Scientist: The target is a chromo domain-containing protein from Mesangiospermae: MLEFTVGDHVFLKVSPTKGVIRFGLRGKLNPRYIGPFEILERVNNVAYRVALPPSLAGVHNVFHVSMLRKYVQDPKHVIDYSPIQLRDDLSYEEQPIRILDRREKVLRKRTVQLVRVLWRHHAENEATWEPEEEIRSKYPQLFLDSVK

The starting design is a 93-residue minibinder: SEEEMLKVFRLHVNHLFVKVRNGGPGFDEEEILKDLRYISKSPEALELTMQAMRELREKFRKEIKNKDALENFEKIYDEFMAYAEEQLKKFAQ

Computed backbone of the complex, before any changes:
């Protein structure tokens, strides 16, 4: 049973999203965490009020215990929330950093150009294969040599 | 309060379906159902989860154009609501 005490510090689970339509089945971005934030009160058996900073005032400050962690095993999974735009469902659009690799995927009717994208806050082993066309359209800055 | 708790469950349910909303097969159906059942262990929590699910269904139908995403949501919705109906009978005993 997950319980907290008033004054405890907890981390809030947030969900990265990719800003492009996915091709294929690989490369989900796993959850990340923000915090620590102080527990202000227990609202009921399963929900707690959390002290959120003013920059997160658009998010309701009461959460189900399953959204909260007293501790995060991998400290790299704790991210700085100040530069991201957190939606009211605790999702945010993850930003790409660079292209790591390229390949083609041959389908029955066509060949698709894929790029392997490194995402901010994620390790290289979490990089995802995305359609080049979509990444080029949304994030042309990643292709500066190609654009020129 | 009940209104405040509905906001809590609404947020949580919406969060579980973020990856389904984006379309494609990049979500884990069993994990979502497991999480929905986990938050629904009492009669009050189950009712709140069911209400949040009904609201999300209407939002998906109104806002989502991707037929695969809607179908994936509807499948999970139907499975959870069937579970919820059985759980309501259990709580009534």
């Amino acid at each position: 049973m997950l319980e907290f005490t008033v004054g405890d510090h907890v981390f809030l689970k947030v969900s990265p999203t990719k800003g492009v339509i996915r091709f294929g089945l690989r490369g989900k971005l796993n959850p990340r965490y923000i915090g620590p934030f102080e527990i202000l009160e227990r609202v009921n058996n399963v929900a707690y009020r959390v002290a959120l900073p003013p920059s997160l005032a658009g998010v309701h400050n009461v959460f189900h215990v399953s959204m909260l962690r007293k501790y995060v095993q991998d400290p790299k999974h704790v991210i700085d929330y100040s530069p991201i735009q957190l939606r009211d469902d605790l999702s945010y659009e993850e930003q790409p950093i660079r292209i790591l690799d390229r390949r083609e995927k041959v389908l029955r009717k066509r060949t698709v150009q894929l790029v392997r994208v490194l995402w901010r806050h994620h390790a290289e082993n979490e990089a995802t294969w995305e359609p080049e066309e979509e990444i080029r359209s949304k994030y042309p800055q990643l292709f500066l040599d190609s654009v020129k | 309060s009940e209104e405040e708790m509905l906001k809590v469950f609404r947020l949580h349910v919406n969060h579980l379906f973020v990856k389904v909303r984006n379309g494609g097969p990049g979500f884990d159906e069993e994990e979502i159902l497991k999480d929905l059942r986990y938050i629904s262990k009492s009669p009050e929590a189950l009712e709140l989860t069911m209400q949040a699910m009904r609201e999300l269904r209407e939002k998906f139908r109104k806002e989502i154009k991707n037929k695969d995403a809607l179908e994936n949501f509807e499948k999970i919705y139907d499975e959870f609501m069937a579970y919820a109906e059985e759980q309501l009978k259990k709580f009534a005993q």

All structures and binding outcomes here are computed estimates, and none has been measured.

Does the binder mutation V8W, in helix 1, make a stronger binder, a weaker one, or no difference?

Colleague: A weaker one, by prediction. Neither the start nor this variant has a reliable placement on the target, so no contacts explain it.

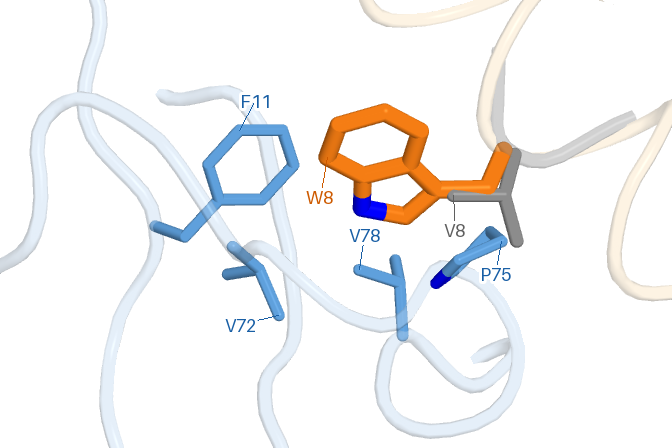
V8W near target Phe11, Val72, Pro75 and Val78 (blue), with the old side chain (gray) overlaid on the pose of the new one (orange). The close-ups each come from a single predicted structure, whose polar contacts are dashed; some don't hold up in repeat predictions, and the text doesn't count them.

Scientist: How does I39Q, in helix 2, affect the favourability of binding?

Colleague: It is predicted to go down. A hydrophobic side chain becomes polar, but the pose is too uncertain to interpret.

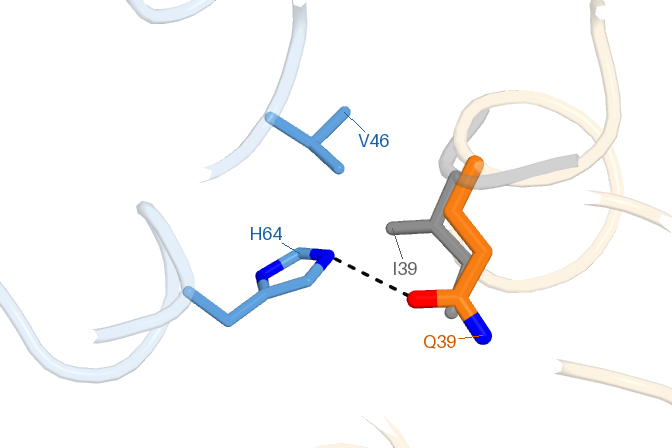
I39Q near target Val46 and His64, with the old binder overlaid on the new pose.

Scientist: Will I39M let the binder engage more strongly?

Colleague: No, less strongly in the prediction. Methionine keeps the position hydrophobic, yet there is still no dependable pose.

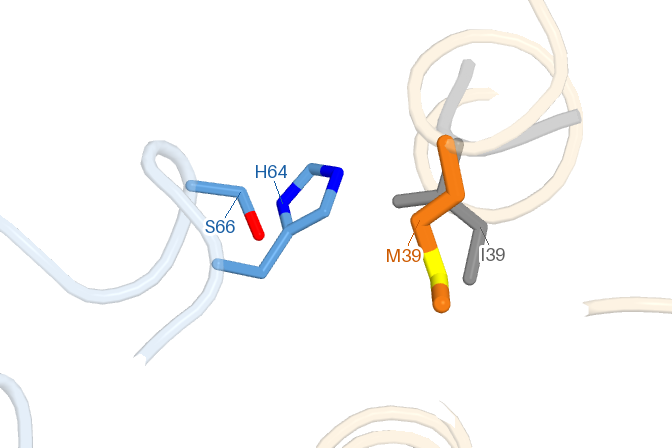
I39M near target His64 and Ser66.

Scientist: Can you tell me whether V8Y damages the interface?

Colleague: Yes, predicted binding likely suffers. Like tryptophan, this aromatic replacement leaves the placement unresolved. The start remains the best design so far.

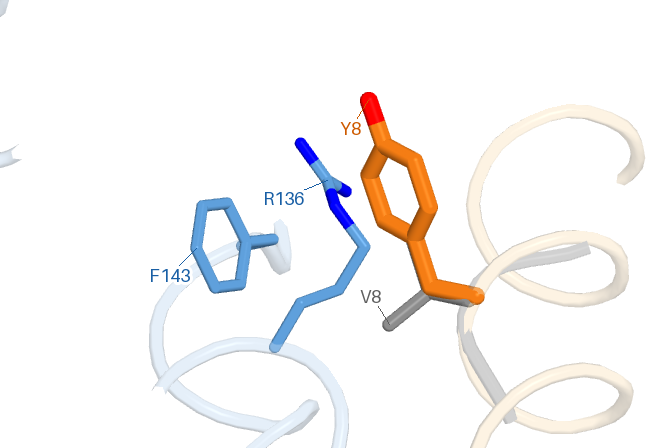
V8Y near target Arg136 and Phe143, with the old binder overlaid on the new pose.

Scientist: How would Y38E, in helix 2, change engagement?

Colleague: It greatly strengthens predicted engagement and is carried forward. The binder now takes a credible pose, although its Glu38 makes no consistent contact with the target. Direct contacts don't explain the gain, which could come from removing the ring or adding the charge.

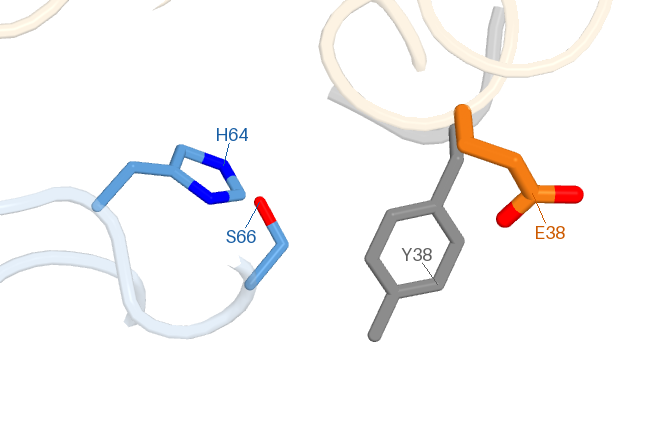
Y38E near target His64 and Ser66.

Scientist: Do L11R and N22S in helix 1, with D68E in helix 4, undermine that design?

Colleague: No, they are predicted to build on it, and all three stay. Binder Leu11 lies against target Phe63 and Leu90. Arg11 keeps both, reaches Asp88 and Asp89, and hydrogen-bonds to the backbone of His60 and Val62. A long side chain with a positive tip plausibly suits this partly hydrophobic, partly acidic site.

Binder position 22 trades target Thr17 for a light touch on Ile21, and position 68 has no lasting contact either way. Binder Val18 gains target Asp89, while Lys19 loses its hydrogen bond to the target's Leu29 backbone. No single mutation can take the credit.

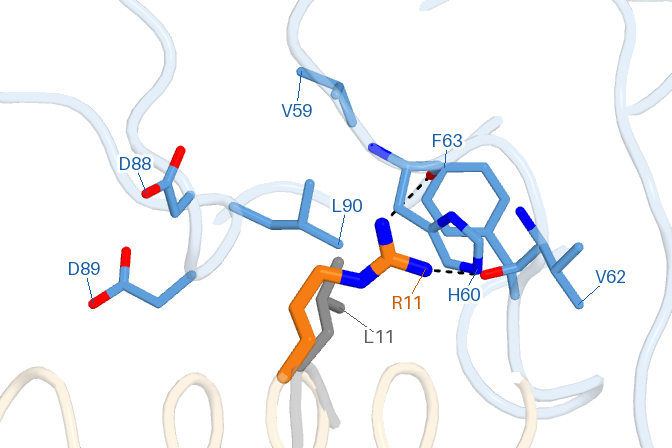
L11R among target Val59, His60, Val62, Phe63, Asp88, Asp89 and Leu90.

Scientist: Where does H15L, in helix 1, fall: stronger, weaker or unchanged?

Colleague: Far weaker, as modelled. Binder His15 sits against target Ser15, Met67, Asp89 and Leu90, and with leucine the whole pose becomes uncertain. That mixed surface may need histidine's flat, polar ring.

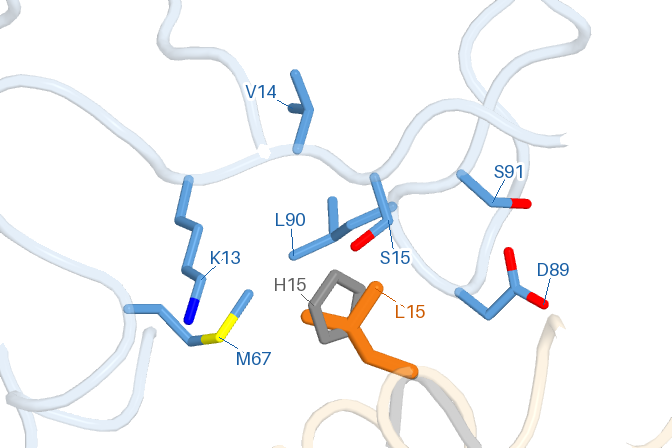
H15L overlaid on the earlier pose, near target Lys13, Val14, Ser15, Met67, Asp89, Leu90 and Ser91.

Scientist: What does V18A, in helix 1, do to the favourability of binding?

Colleague: It is essentially unaffected in the prediction. Binder Val18 rests on target Asp89 and Ser91, whereas alanine only grazes them and Thr17. Binder Phe9 also loses target Val46. These contacts seem to contribute little, but without a gain, valine stays.

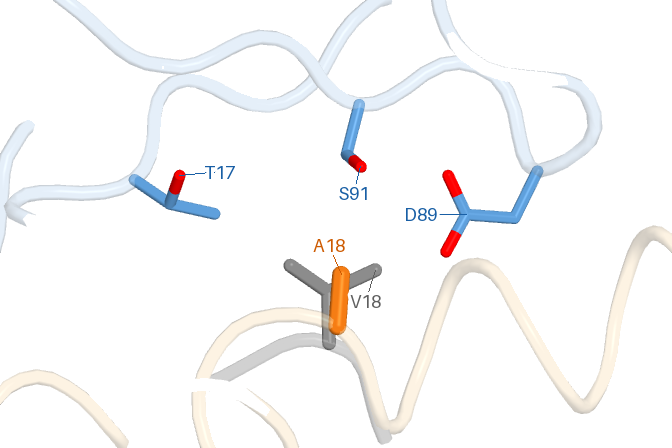
V18A near target Thr17, Asp89 and Ser91.

Scientist: Will K7N, in the same helix, give stronger engagement?

Colleague: No, weaker engagement is expected. Binder Lys7 leans on target His60, and asparagine loses that contact, probably because it is too short.

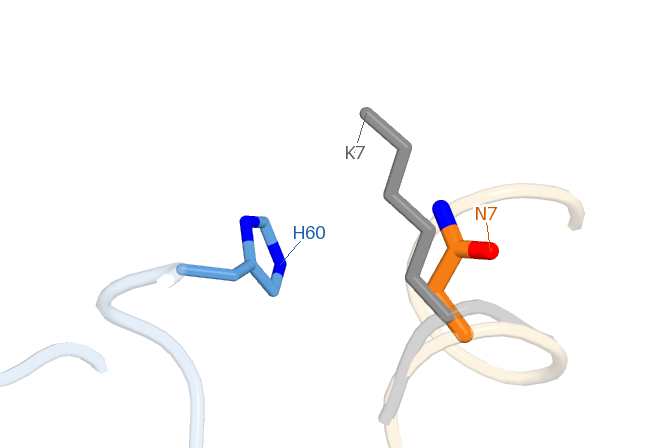
K7N beside target His60.

Scientist: Does M5Y, early in helix 1, damage the interface?

Colleague: Yes, predicted binding likely suffers badly. Binder Met5 fits against target Asn44 and Ala47, while tyrosine meets Asn44 and Val46. Binder Glu4 loses target Val62, although Lys19 regains its bond to target Leu29. The rigid ring may not fit where flexible methionine does.

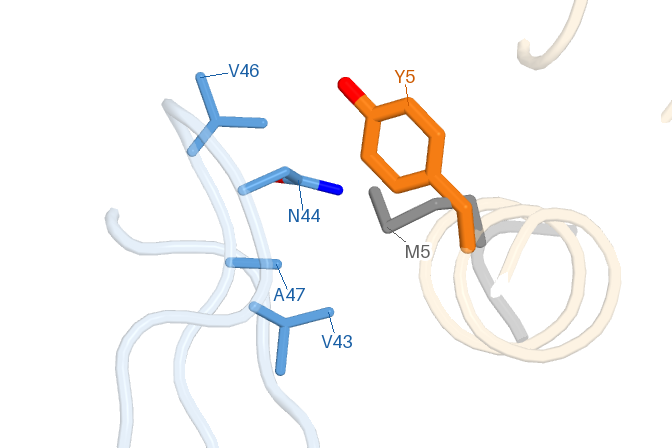
M5Y near target Val43, Asn44, Val46 and Ala47.

Scientist: How would E4W and H15V in helix 1, with G26E in the following loop, change engagement?

Colleague: They sharply weaken modelled engagement, leaving no trustworthy pose. Beforehand, binder Glu4 forms a salt bridge with target Arg49 and contacts His60 and Val62. Binder His15 fills its mixed site, and Gly26 brushes target Lys28. Given H15L, losing the histidine could be enough, but the effects aren't separated.

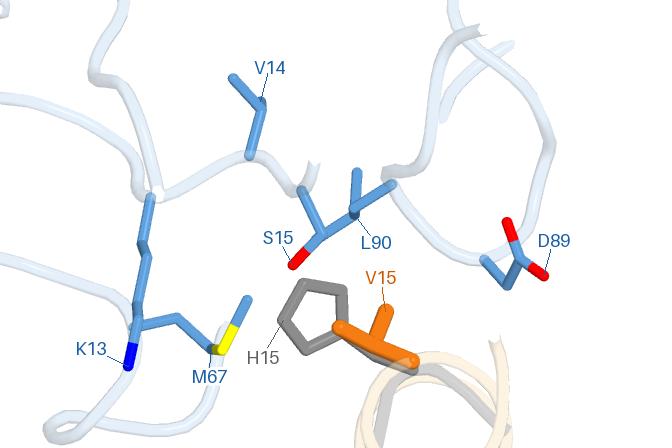
H15V overlaid on the earlier pose, near target Lys13, Val14, Ser15, Met67, Asp89 and Leu90.

Scientist: Does I39V undermine what the best design so far does well?

Colleague: Yes, predicted binding drops. Both side chains touch target His64, but binder His12 loses its contact with that residue, even as Lys19 regains target Leu29. Isoleucine's extra carbon may support the packing around His64.

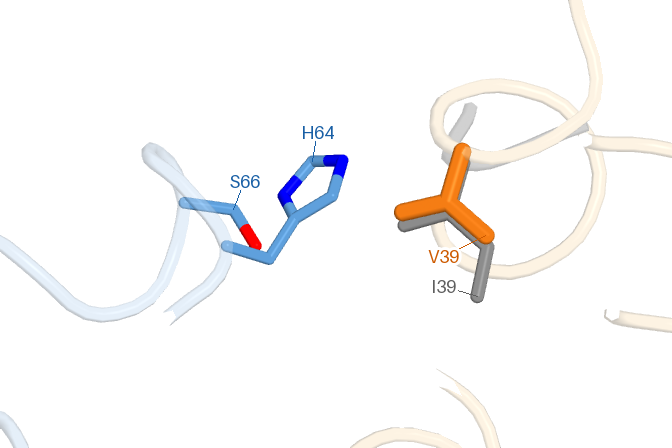
I39V near target His64 and Ser66.

Scientist: How would you sort R11I, the loop mutation P25S and I39Q together: stronger, weaker or unchanged?

Colleague: Much weaker, by prediction. Binder Ile11 touches target His60 and Leu90 but cannot make arginine's hydrogen bonds to the backbone. Binder position 25 shifts from target Arg22 to Arg26, and Gln39 hardly reaches target His64. Binder Val18 also loses target Asp89, and Lys19 its bond to the target's Pro16 backbone. Losing arginine is a plausible cause, though not an isolated one.

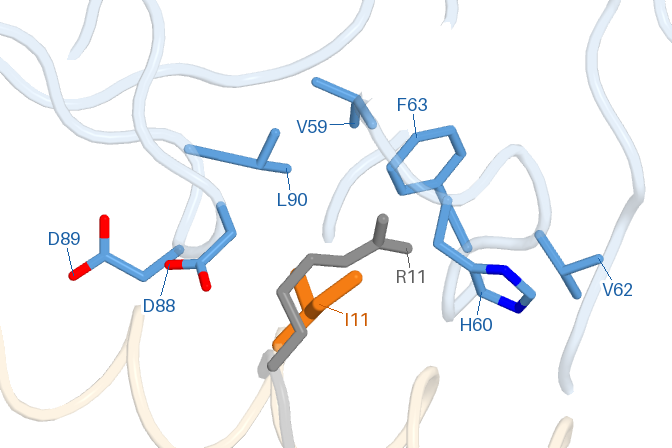
R11I among target Val59, His60, Val62, Phe63, Asp88, Asp89 and Leu90.

Scientist: How is the favourability of binding affected by G24D, in the loop?

Colleague: It is computed to go up, and the mutation is kept. Binder Gly24 has no regular partner, whereas aspartate forms a salt bridge with target Lys18 and rests against Ile21. Binder Lys19 switches its hydrogen bond from the backbone of target Pro16 to that of Leu29. The new charge pair probably helps anchor the loop.

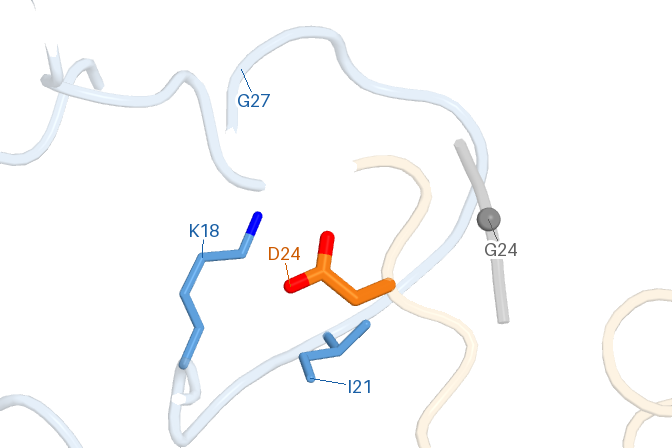
G24D near target Lys18, Ile21 and Gly27, with the old binder overlaid on the new pose.

Scientist: Will V18L, the loop mutation G23E and I39M make that design engage more strongly?

Colleague: No, far less strongly in the model. Binder Leu18 keeps target Ser91 but loses Asp89. Binder position 23 exchanges faint contacts with target Ile21 and Arg22 for one with Phe23, and Met39 still meets target His64. Binder His15 loses target Val14, and the Asp24 salt bridge disappears. A disturbed loop may contribute, but the blame can't be assigned to one mutation.

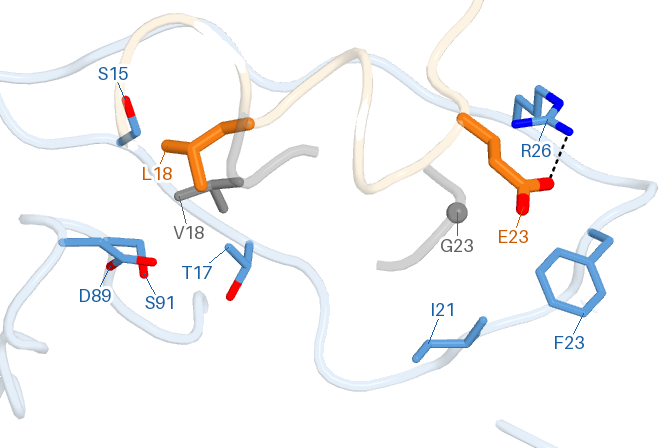
V18L and G23E near target Ser15, Thr17, Ile21, Phe23, Arg26, Asp89 and Ser91.

Scientist: Would E4D and F9R in helix 1, with I39M, damage the interface?

Colleague: Yes, a large loss of binding is predicted. Binder Asp4 keeps the charge but loses target Arg49, His60 and Val62, suggesting that reach matters. Binder Phe9 presses on target His64, while arginine only skims it and Val46. Binder Met39 retains His64, but Val8 loses it, Met5 loses target Ala47, and Asp24 loses its salt bridge. Any of the three mutations could contribute.

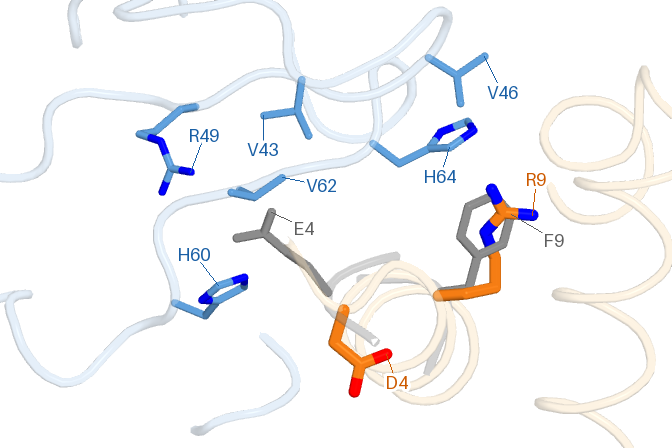
E4D and F9R near target Val43, Val46, Arg49, His60, Val62 and His64.

Scientist: How would S22V change engagement?

Colleague: It leaves predicted engagement about the same, so serine stays. Either side chain only brushes target Ile21, which may explain the tolerance.

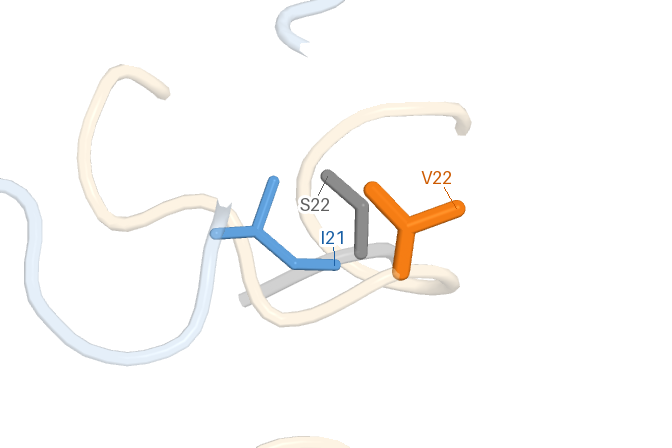
S22V beside target Ile21.

Scientist: Which design comes out best overall?

Colleague: The one carrying Y38E, L11R, N22S, D68E and G24D. It has a confidently modelled interface and is predicted to bind far better than the start. Its sequence is: SEEEMLKVFRRHVNHLFVKVRSGDPGFDEEEILKDLREISKSPEALELTMQAMRELREKFRKEIKNKEALENFEKIYDEFMAYAEEQLKKFAQ

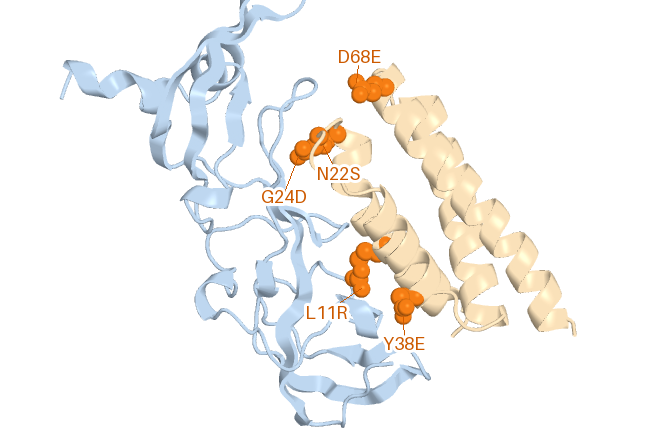
The final complex, with the target pale blue, the binder pale orange and side chains that differ from the start as orange spheres.

Scientist: What does this target want from a binder?

Colleague: The predictions favor an interface carried mainly by helix 1. Binder His15 supplies a polar ring against target Met67 and Leu90 and hydrogen-bonds to the Asp89 backbone. Binder Arg11 supplies a long hydrogen-bond donor for the backbone of target His60 and Val62. Flexible Met5 and long Lys7 suit target Ala47 and His60 respectively, while binder Val8, Phe9, His12 and Ile39 surround target His64 with hydrophobic and aromatic groups.

They also favor matched charges: binder Glu4 with target Arg49, binder Arg21 with target Asp89, and binder Asp24 with target Lys18. Glutamate is much preferred to tyrosine at binder position 38, for reasons the contacts don't reveal.

Alanine at binder position 18 and valine at 22 appear tolerated. The predictions argue against replacing His15, putting large rings at 5 or 8, shortening Lys7, or swapping Ile39 even for something as similar as valine.